The target is an acetyltransferase.

Target sequence: MDATVGLFPPFTSDFGRSIRFGRNVFINSGCRFQDQGGLTIGDGALIGHNTVIATLNHAMDPARRADLEPAPVVIGKDVWIGSNSTVTPGVTIGDGAVIGAGSVVTRDIPAGTAAVGSPARVVREVLPG

Starting nanobody, numbered sequentially: EVQLVESGGGLVKPGGSLRLSCAASGFTFGIFLMAWFRQAPGKEREFVSAIYRSGSTRYARSVKGRFTISRDNAKNSLYLQMNSLRAEDTAVYYCAALSLPESSSDFSFYYYWGQGTLVTVSS

Structure prediction before any mutation:
Amino acid sequence: MDATVGLFPPFTSDFGRSIRFGRNVFINSGCRFQDQGGLTIGDGALIGHNTVIATLNHAMDPARRADLEPAPVVIGKDVWIGSNSTVTPGVTIGDGAVIGAGSVVTRDIPAGTAAVGSPARVVREVLPG
Amino acid sequence: EVQLVESGGGLVKPGGSLRLSCAASGFTFGIFLMAWFRQAPGKEREFVSAIYRSGSTRYARSVKGRFTISRDNAKNSLYLQMNSLRAEDTAVYYCAALSLPESSSDFSFYYYWGQGTLVTVSS
């Protein structure tokens, strides 16, 4: 883990080996990352308190419900995730995006945009015009 | 308290160069998205350039290739190198720091602003 990463306890991950941190990443306390399906966190990302990131799905077929389906999550460079947010498997959050507090991110978020809600929806660009 | 103080403005001929500086205090400079905006007489304030925590940069189309934003986190300073200046670059230039409350989902236009420095490009 790069020495520039600020990681504040309590923090949990499943094994930690499947998280790739960029430089100058800051992760506030209470975060829970399920990293077995792959997790990349880009340079300069800021992740607020109590954020959950999931990278595994259970199979939709009830007869195979115990099967795990990996779907990696990518958090881009300079992404800011507000507190108490959830990122679901397979999502990419583009560089410079901002996620409002209390959001559930179920789809990709374009670079440079701000999204909020459950499910999160883009509401504006971060920088004007 | 957050303070942003711009300097380096002045009168310059078309084709000339200027370097703007912004001295920041009252906050942890290195964690903020920093930007330059400008306002020409009678016009709305417009985006010029931004530099992120990672060092990634963004430019308005009208200045891309001519202006270079940079930051020095050790000196709490933001810079704008302006080359190939044109009459339409005449404006008051503002330093800005983007503040996003962690517990809020309201993203309306919250920047800390400096007082501005005047750049005049005229023959």

All structures and binding outcomes here are computed predictions, not measurements.

Problem: How is binding affected by aspartate in place of the binder's Arg53, arginine in place of Ser105 and leucine in place of Phe107?

Solution: Predicted binding strength drops sharply. In the starting design, Arg53 hydrogen-bonds to the target backbone at Asn24 and Gly44, while Phe107 covers a target patch including Val98, Val116 and Val123. Disturbing either could be costly, but the mutant cannot be placed reliably.

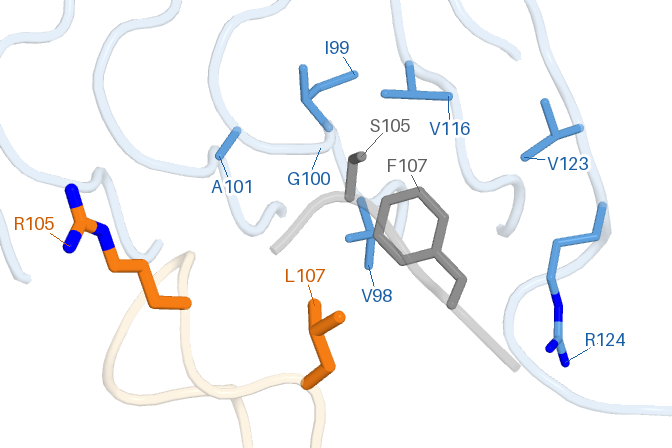
Leucine at 107 and arginine at 105 (orange) overlay the earlier pose's side chains (gray), near target Val98, Val116 and Val123 (blue). In every panel, a dashed line is a polar contact in that particular model; the text follows the consensus of the predictions, so the two can differ.

Problem: Does binding rise with valine in place of Ser104, aspartate in place of Ser105 and tryptophan in place of Phe107?

Solution: No, it is predicted to fall steeply. Both serines only graze the target around Gly100 and Ala101. Tryptophan may fit Phe107's site poorly, though no dependable pose shows this.

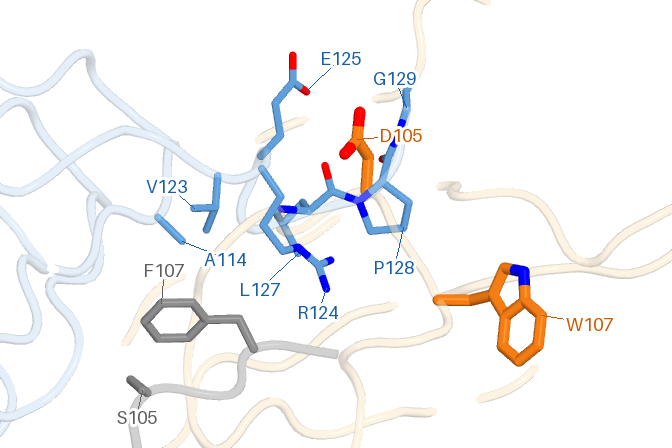
Tryptophan at 107 and aspartate at 105 overlay the earlier pose near target Ala114, Val123 and Arg124.

Problem: Do valine in place of Leu33, histidine in place of Tyr52 and phenylalanine in place of Leu100 make the binder stickier?

Solution: No, it is modelled as far less sticky. Leu33 and Tyr52 originally rest against target Leu127, and Leu100 against target Trp80 and Val98. Smaller residues might cover Leu127 poorly, but the new contacts are uncertain.

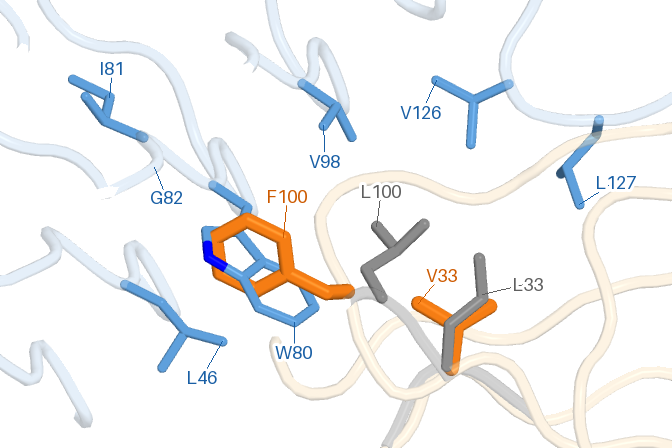
Phenylalanine at 100 and valine at 33 overlay the earlier pose near target Trp80, Val98 and Leu127.

Problem: What is the impact of threonine in place of Ile31, alanine in place of Tyr52 and tryptophan in place of Leu98?

Solution: Computed binding weakens greatly, and no reliable pose emerges. Ile31 and Leu98 only brush target Leu46 and Val126, respectively. Alanine removes the ring lying against target Asp78 and Leu127, one plausible cost.

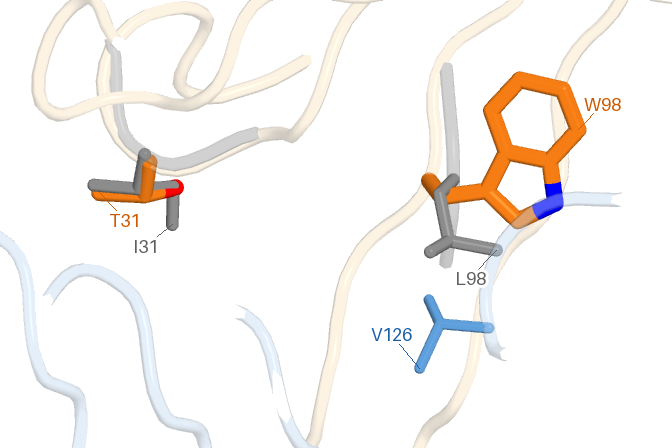
Tryptophan at 98 and threonine at 31 overlay the earlier pose, with target Val126.

Problem: Does binding rise with phenylalanine in place of Ile31, tryptophan in place of Tyr52 and serine in place of Asp106?

Solution: Yes, predicted binding rises greatly, and this mutant becomes the current lead. In CDR1, Phe31 nestles against target Phe26 and Leu46, where isoleucine only skimmed Leu46. In CDR2, Trp52 keeps the contacts with target Asp78 and Leu127, while position 106 still makes no lasting contact. Elsewhere, binder Tyr111 gains a hydrogen bond to target Val126's backbone, and binder Glu102 releases target His49 and Ser83. The larger aromatics probably bury more hydrophobic surface, though no mutation is tested alone.

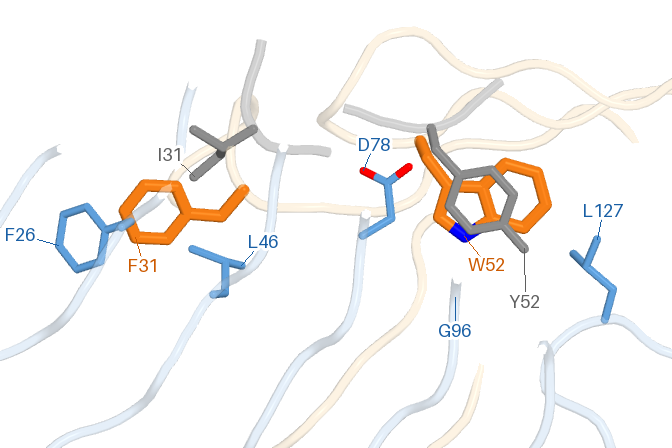
Tryptophan at 52 and phenylalanine at 31 appear with target Phe26, Leu46, Asp78 and Leu127.

Problem: Is the current lead stickier with asparagine in place of both Phe31 and Ser56, and phenylalanine in place of Leu100?

Solution: No, it is expected to be much less sticky. Asn31 loses target Phe26 and scarcely reaches Leu46. The hydrogen bond from position 56 moves from target Lys77 to Asp78, and Phe100 adds target Gly100 to leucine's contacts. A small polar residue at 31 seems ill suited to its hydrophobic neighbours.

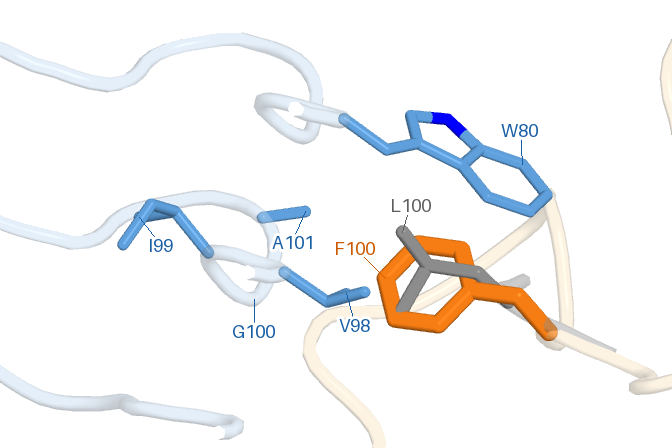
Phenylalanine at 100 appears with target Trp80, Val98 and Gly100.

Problem: What follows from tyrosine in place of Ser54, valine in place of Leu100 and phenylalanine in place of Ser104?

Solution: Predicted binding strength decreases sharply. In the current lead, Ser54 tucks against target Asp43 and hydrogen-bonds to Asp78 through both side chain and backbone. Tyrosine may crowd this polar spot, but the mutant's placement is unresolved.

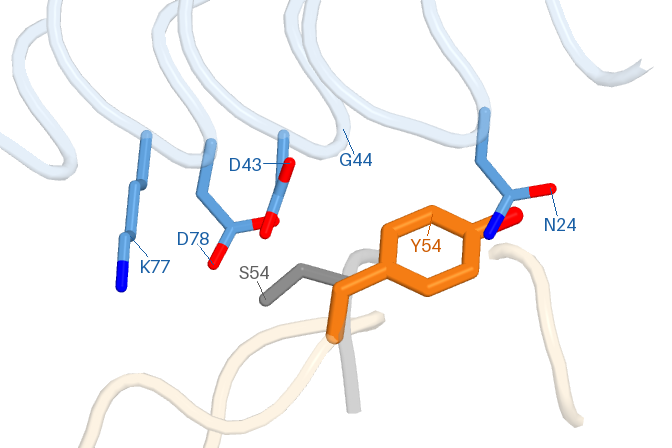
Tyrosine at 54 appears with target Asp43, Lys77 and Asp78.

Problem: Does binding rise with asparagine in place of Phe31, methionine in place of Arg53 and aspartate in place of Ser104?

Solution: No, computed binding falls steeply. Asn31 again loses target Phe26. Met53 still lies against target Gly44 and Leu46 and adds Asp78, but lacks arginine's hydrogen bonds. Asp104, like serine, grazes target Ala101, and binder Leu100 leaves target Val98. The losses at 31 and 53 may both matter.

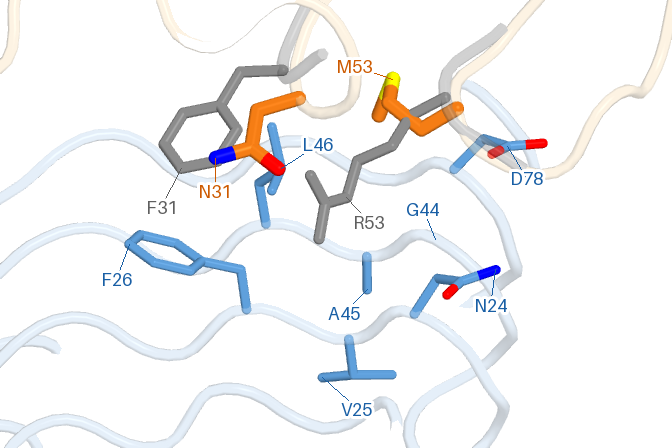
Methionine at 53 and asparagine at 31 appear with target Asn24, Phe26, Gly44 and Leu46.

Problem: Do leucine in place of Phe31, tyrosine in place of Arg58 and proline in place of Leu100 make the binder stickier?

Solution: No, it is modelled as far less sticky. Leu31 retains target Phe26 and Leu46, while Pro100 only skims target Trp80. Tyr58 hardly reaches target Leu127, which arginine covered, and binder Trp52 trades Leu127 for target Gly96. Uncovering that leucine may contribute.

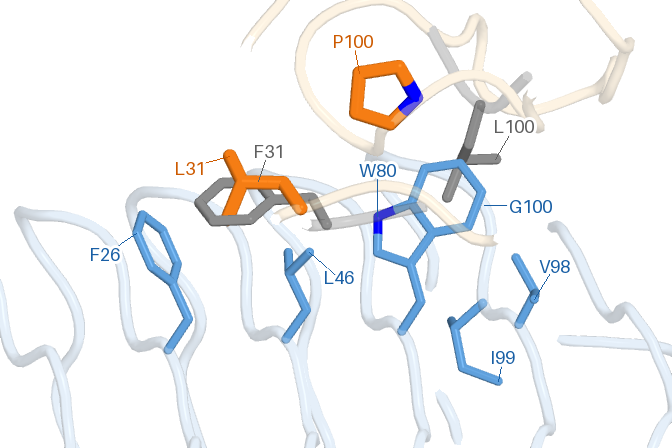
Leucine at 31 and proline at 100 appear with target Phe26, Leu46 and Trp80.

Problem: What is the effect of histidine in place of Phe32, and tyrosine in place of both Leu33 and Phe107?

Solution: Expected binding strength drops greatly. His32 keeps target Trp80 and adds hydrogen bonds to the target backbone, Tyr33 settles onto target Val126 and Leu127, and Tyr107 adds target Gly117. However, binder Phe31 loses target Phe26 and Leu46, which may outweigh these gains.

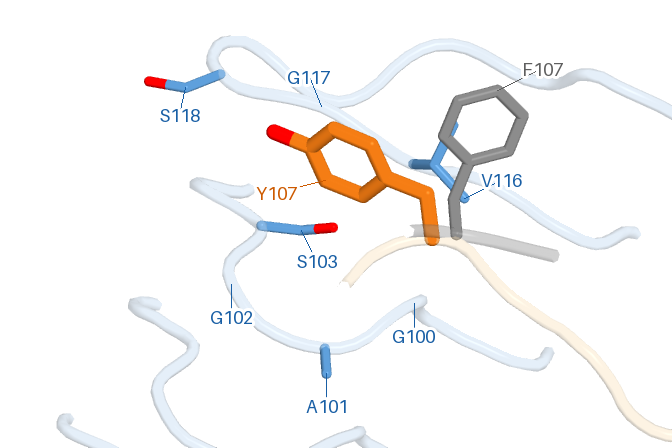
Tyrosine at 107 appears with target Val116 and Gly117.

Problem: Does binding rise with isoleucine in place of Leu33, tryptophan in place of Arg53 and arginine in place of Tyr111?

Solution: No, it is predicted to fall sharply. The mutations remove Arg53's hydrogen-bonding group and the Tyr111 ring that rests on target Pro128. Either could matter, but there is no trustworthy pose to check.

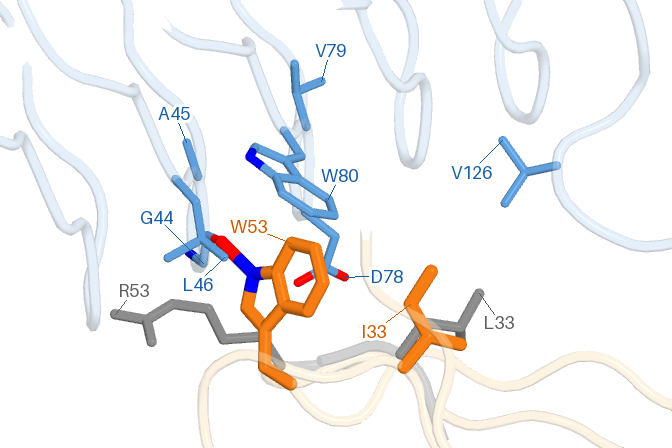
Tryptophan at 53 and isoleucine at 33 appear with target Gly44, Leu46 and Val126.

Problem: Is the binder stickier with alanine in place of Pro101, valine in place of Ser104 and leucine in place of Tyr111?

Solution: No, it is computed to be much less sticky, with its position uncertain. Binder Pro101 and Ser104 only brush target Ala101 in the current lead. Leucine cannot reproduce Tyr111's hydrogen bond to target Val126, a possible cause.

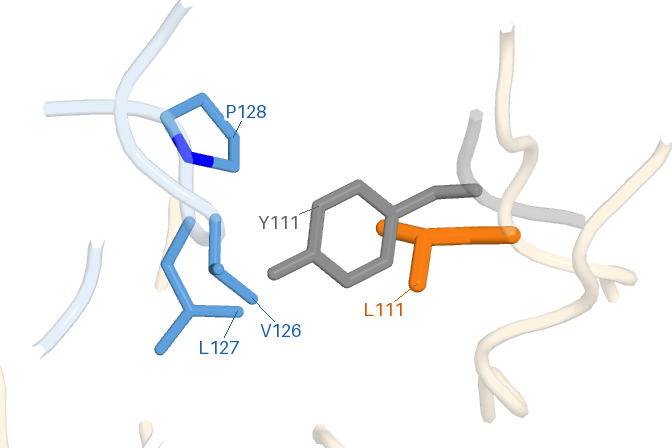
Leucine at 111 appears with target Val126, Leu127 and Pro128.

Problem: How does binding respond to glutamine in place of Trp52, leucine in place of Arg53 and tryptophan in place of Phe107?

Solution: Modelled binding weakens greatly. CDR2 gives up both its large ring and arginine's hydrogen-bond donors, while the side chain beside target Val116 grows. Without a dependable pose, the cause remains open.

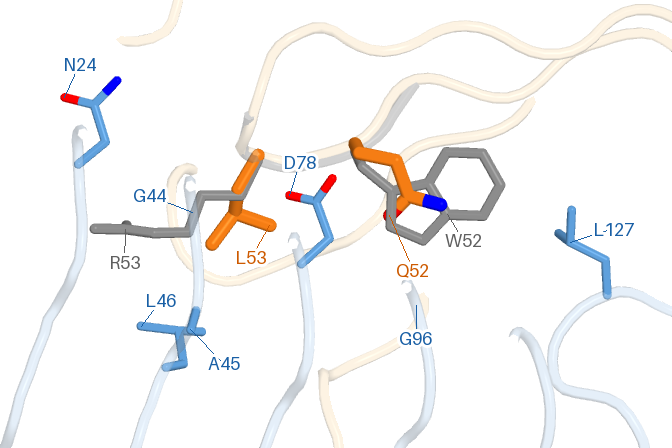
Leucine at 53 and glutamine at 52 overlay the earlier pose near target Gly44, Asp78 and Leu127.

Problem: Does binding rise with proline in place of Leu100, threonine in place of Ser103 and arginine in place of Ser105?

Solution: Yes, predicted binding rises, and this mutant becomes the current lead. Pro100 keeps target Trp80 but loses Val98, and neither Thr103 nor Arg105 makes lasting contact. Binder Phe31 gains target Trp80 and binder Pro101 gains Trp80 and Gly82, although binder Phe109 loses packing against target Arg124 and Val126. Proline may shape CDR3 around Trp80, but it also appears in a much weaker predicted binder, so any benefit seems to depend on its company.

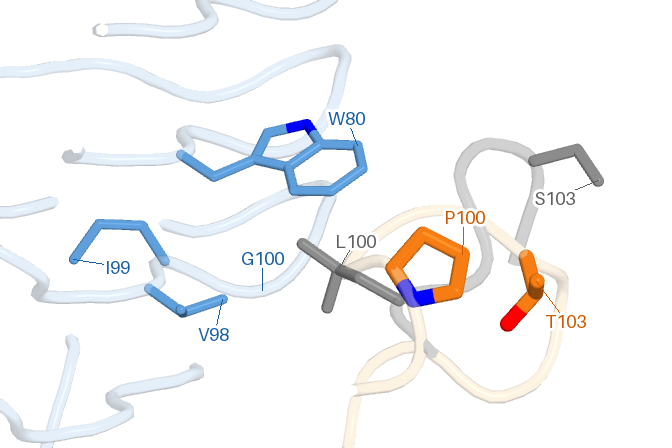
Proline at 100 and threonine at 103 appear with target Trp80 and Val98.

Problem: Do asparagine in place of Pro100, leucine in place of Glu102 and methionine in place of Tyr111 make the current lead stickier?

Solution: No, it is expected to be far less sticky. Asn100 and Leu102 both touch target Trp80, but binder Phe31 and Phe32 leave it. The current lead's hydrogen bonds from Glu102 to target Ser83 and from Tyr111 to target Val126 also vanish, probably adding to the cost.

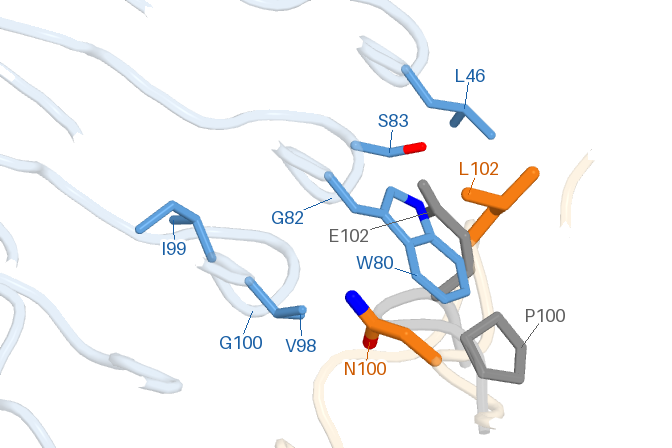
Leucine at 102 and asparagine at 100 appear with target Trp80, Gly82 and Ser83.

Problem: What is the impact of aspartate in place of Ser54, lysine in place of Ser106 and phenylalanine in place of Tyr111?

Solution: Predicted binding strength decreases greatly. Asp54 might be repelled by target Asp43 and Asp78, and phenylalanine lacks tyrosine's hydrogen-bonding hydroxyl. No reliable pose confirms either explanation.

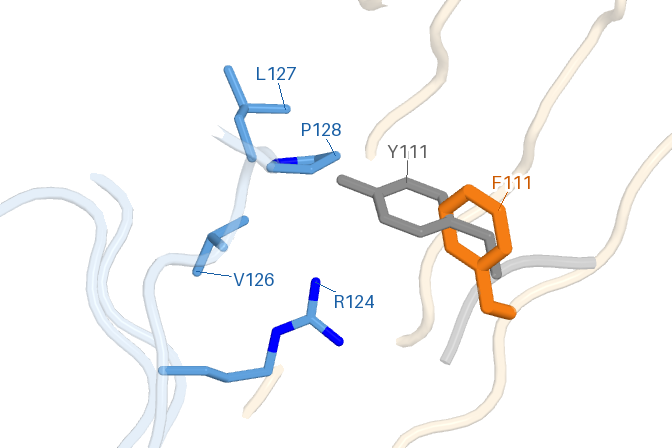
Phenylalanine at 111 overlays the earlier pose near target Val126 and Pro128.

Problem: Does binding rise with tyrosine in place of Leu33, phenylalanine in place of Ala50 and leucine in place of Tyr111?

Solution: No, computed binding falls steeply, and the binder shifts. Tyr33 reaches target Asp78 and Trp80, and Phe50 keeps target Leu127, but Leu111 loses its hold on the target and binder Phe31 leaves Trp80. The new contacts apparently fail to compensate.

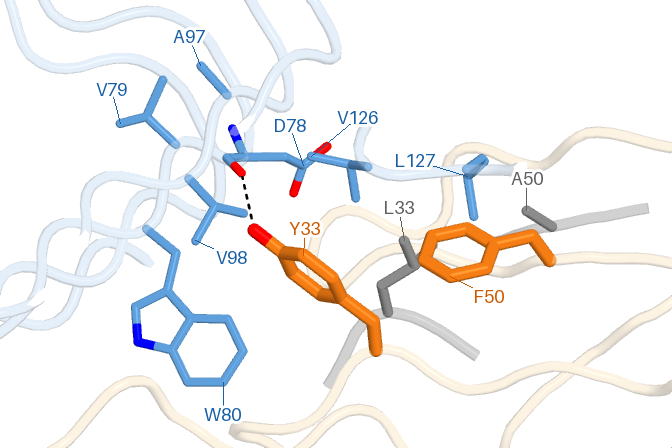
Tyrosine at 33 and phenylalanine at 50 appear with target Asp78, Trp80 and Leu127.

The best design carries Phe31, Trp52, Pro100, Thr103, Arg105 and Ser106, and is predicted to bind far better than the start.

Final sequence: EVQLVESGGGLVKPGGSLRLSCAASGFTFGFFLMAWFRQAPGKEREFVSAIWRSGSTRYARSVKGRFTISRDNAKNSLYLQMNSLRAEDTAVYYCAALSPPETSRSFSFYYYWGQGTLVTVSS

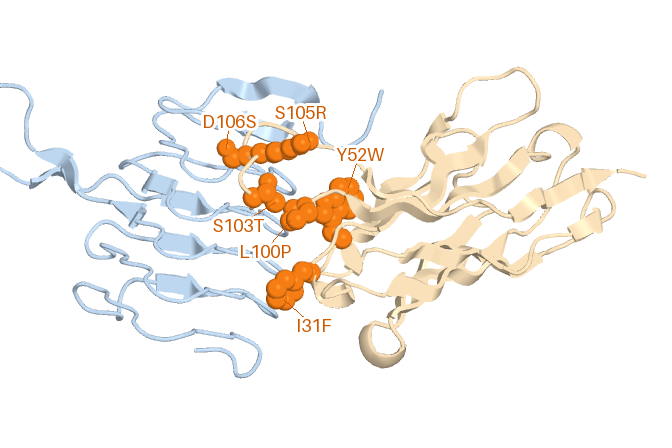
The final complex shows the target in pale blue and the binder in pale orange, with mutated side chains as orange spheres.

The predictions favor aromatics at binder position 31, against target Phe26, Leu46 and Trp80, and at 52, against target Asp78 and Leu127. Binder Phe32, Pro100 and Pro101 also gather around Trp80, while Phe107 and Phe109 cover the target's Val98, Val116 and Val123 patch. The favored hydrogen-bonding side chains are the binder's Arg53, Ser54, Ser56, Glu102 and Tyr111. Although no mutation is tested alone, the predictions argue against polar residues at 31, smaller ones at 52, bulk or negative charge at 54, and replacing Arg53, Phe107 or Tyr111.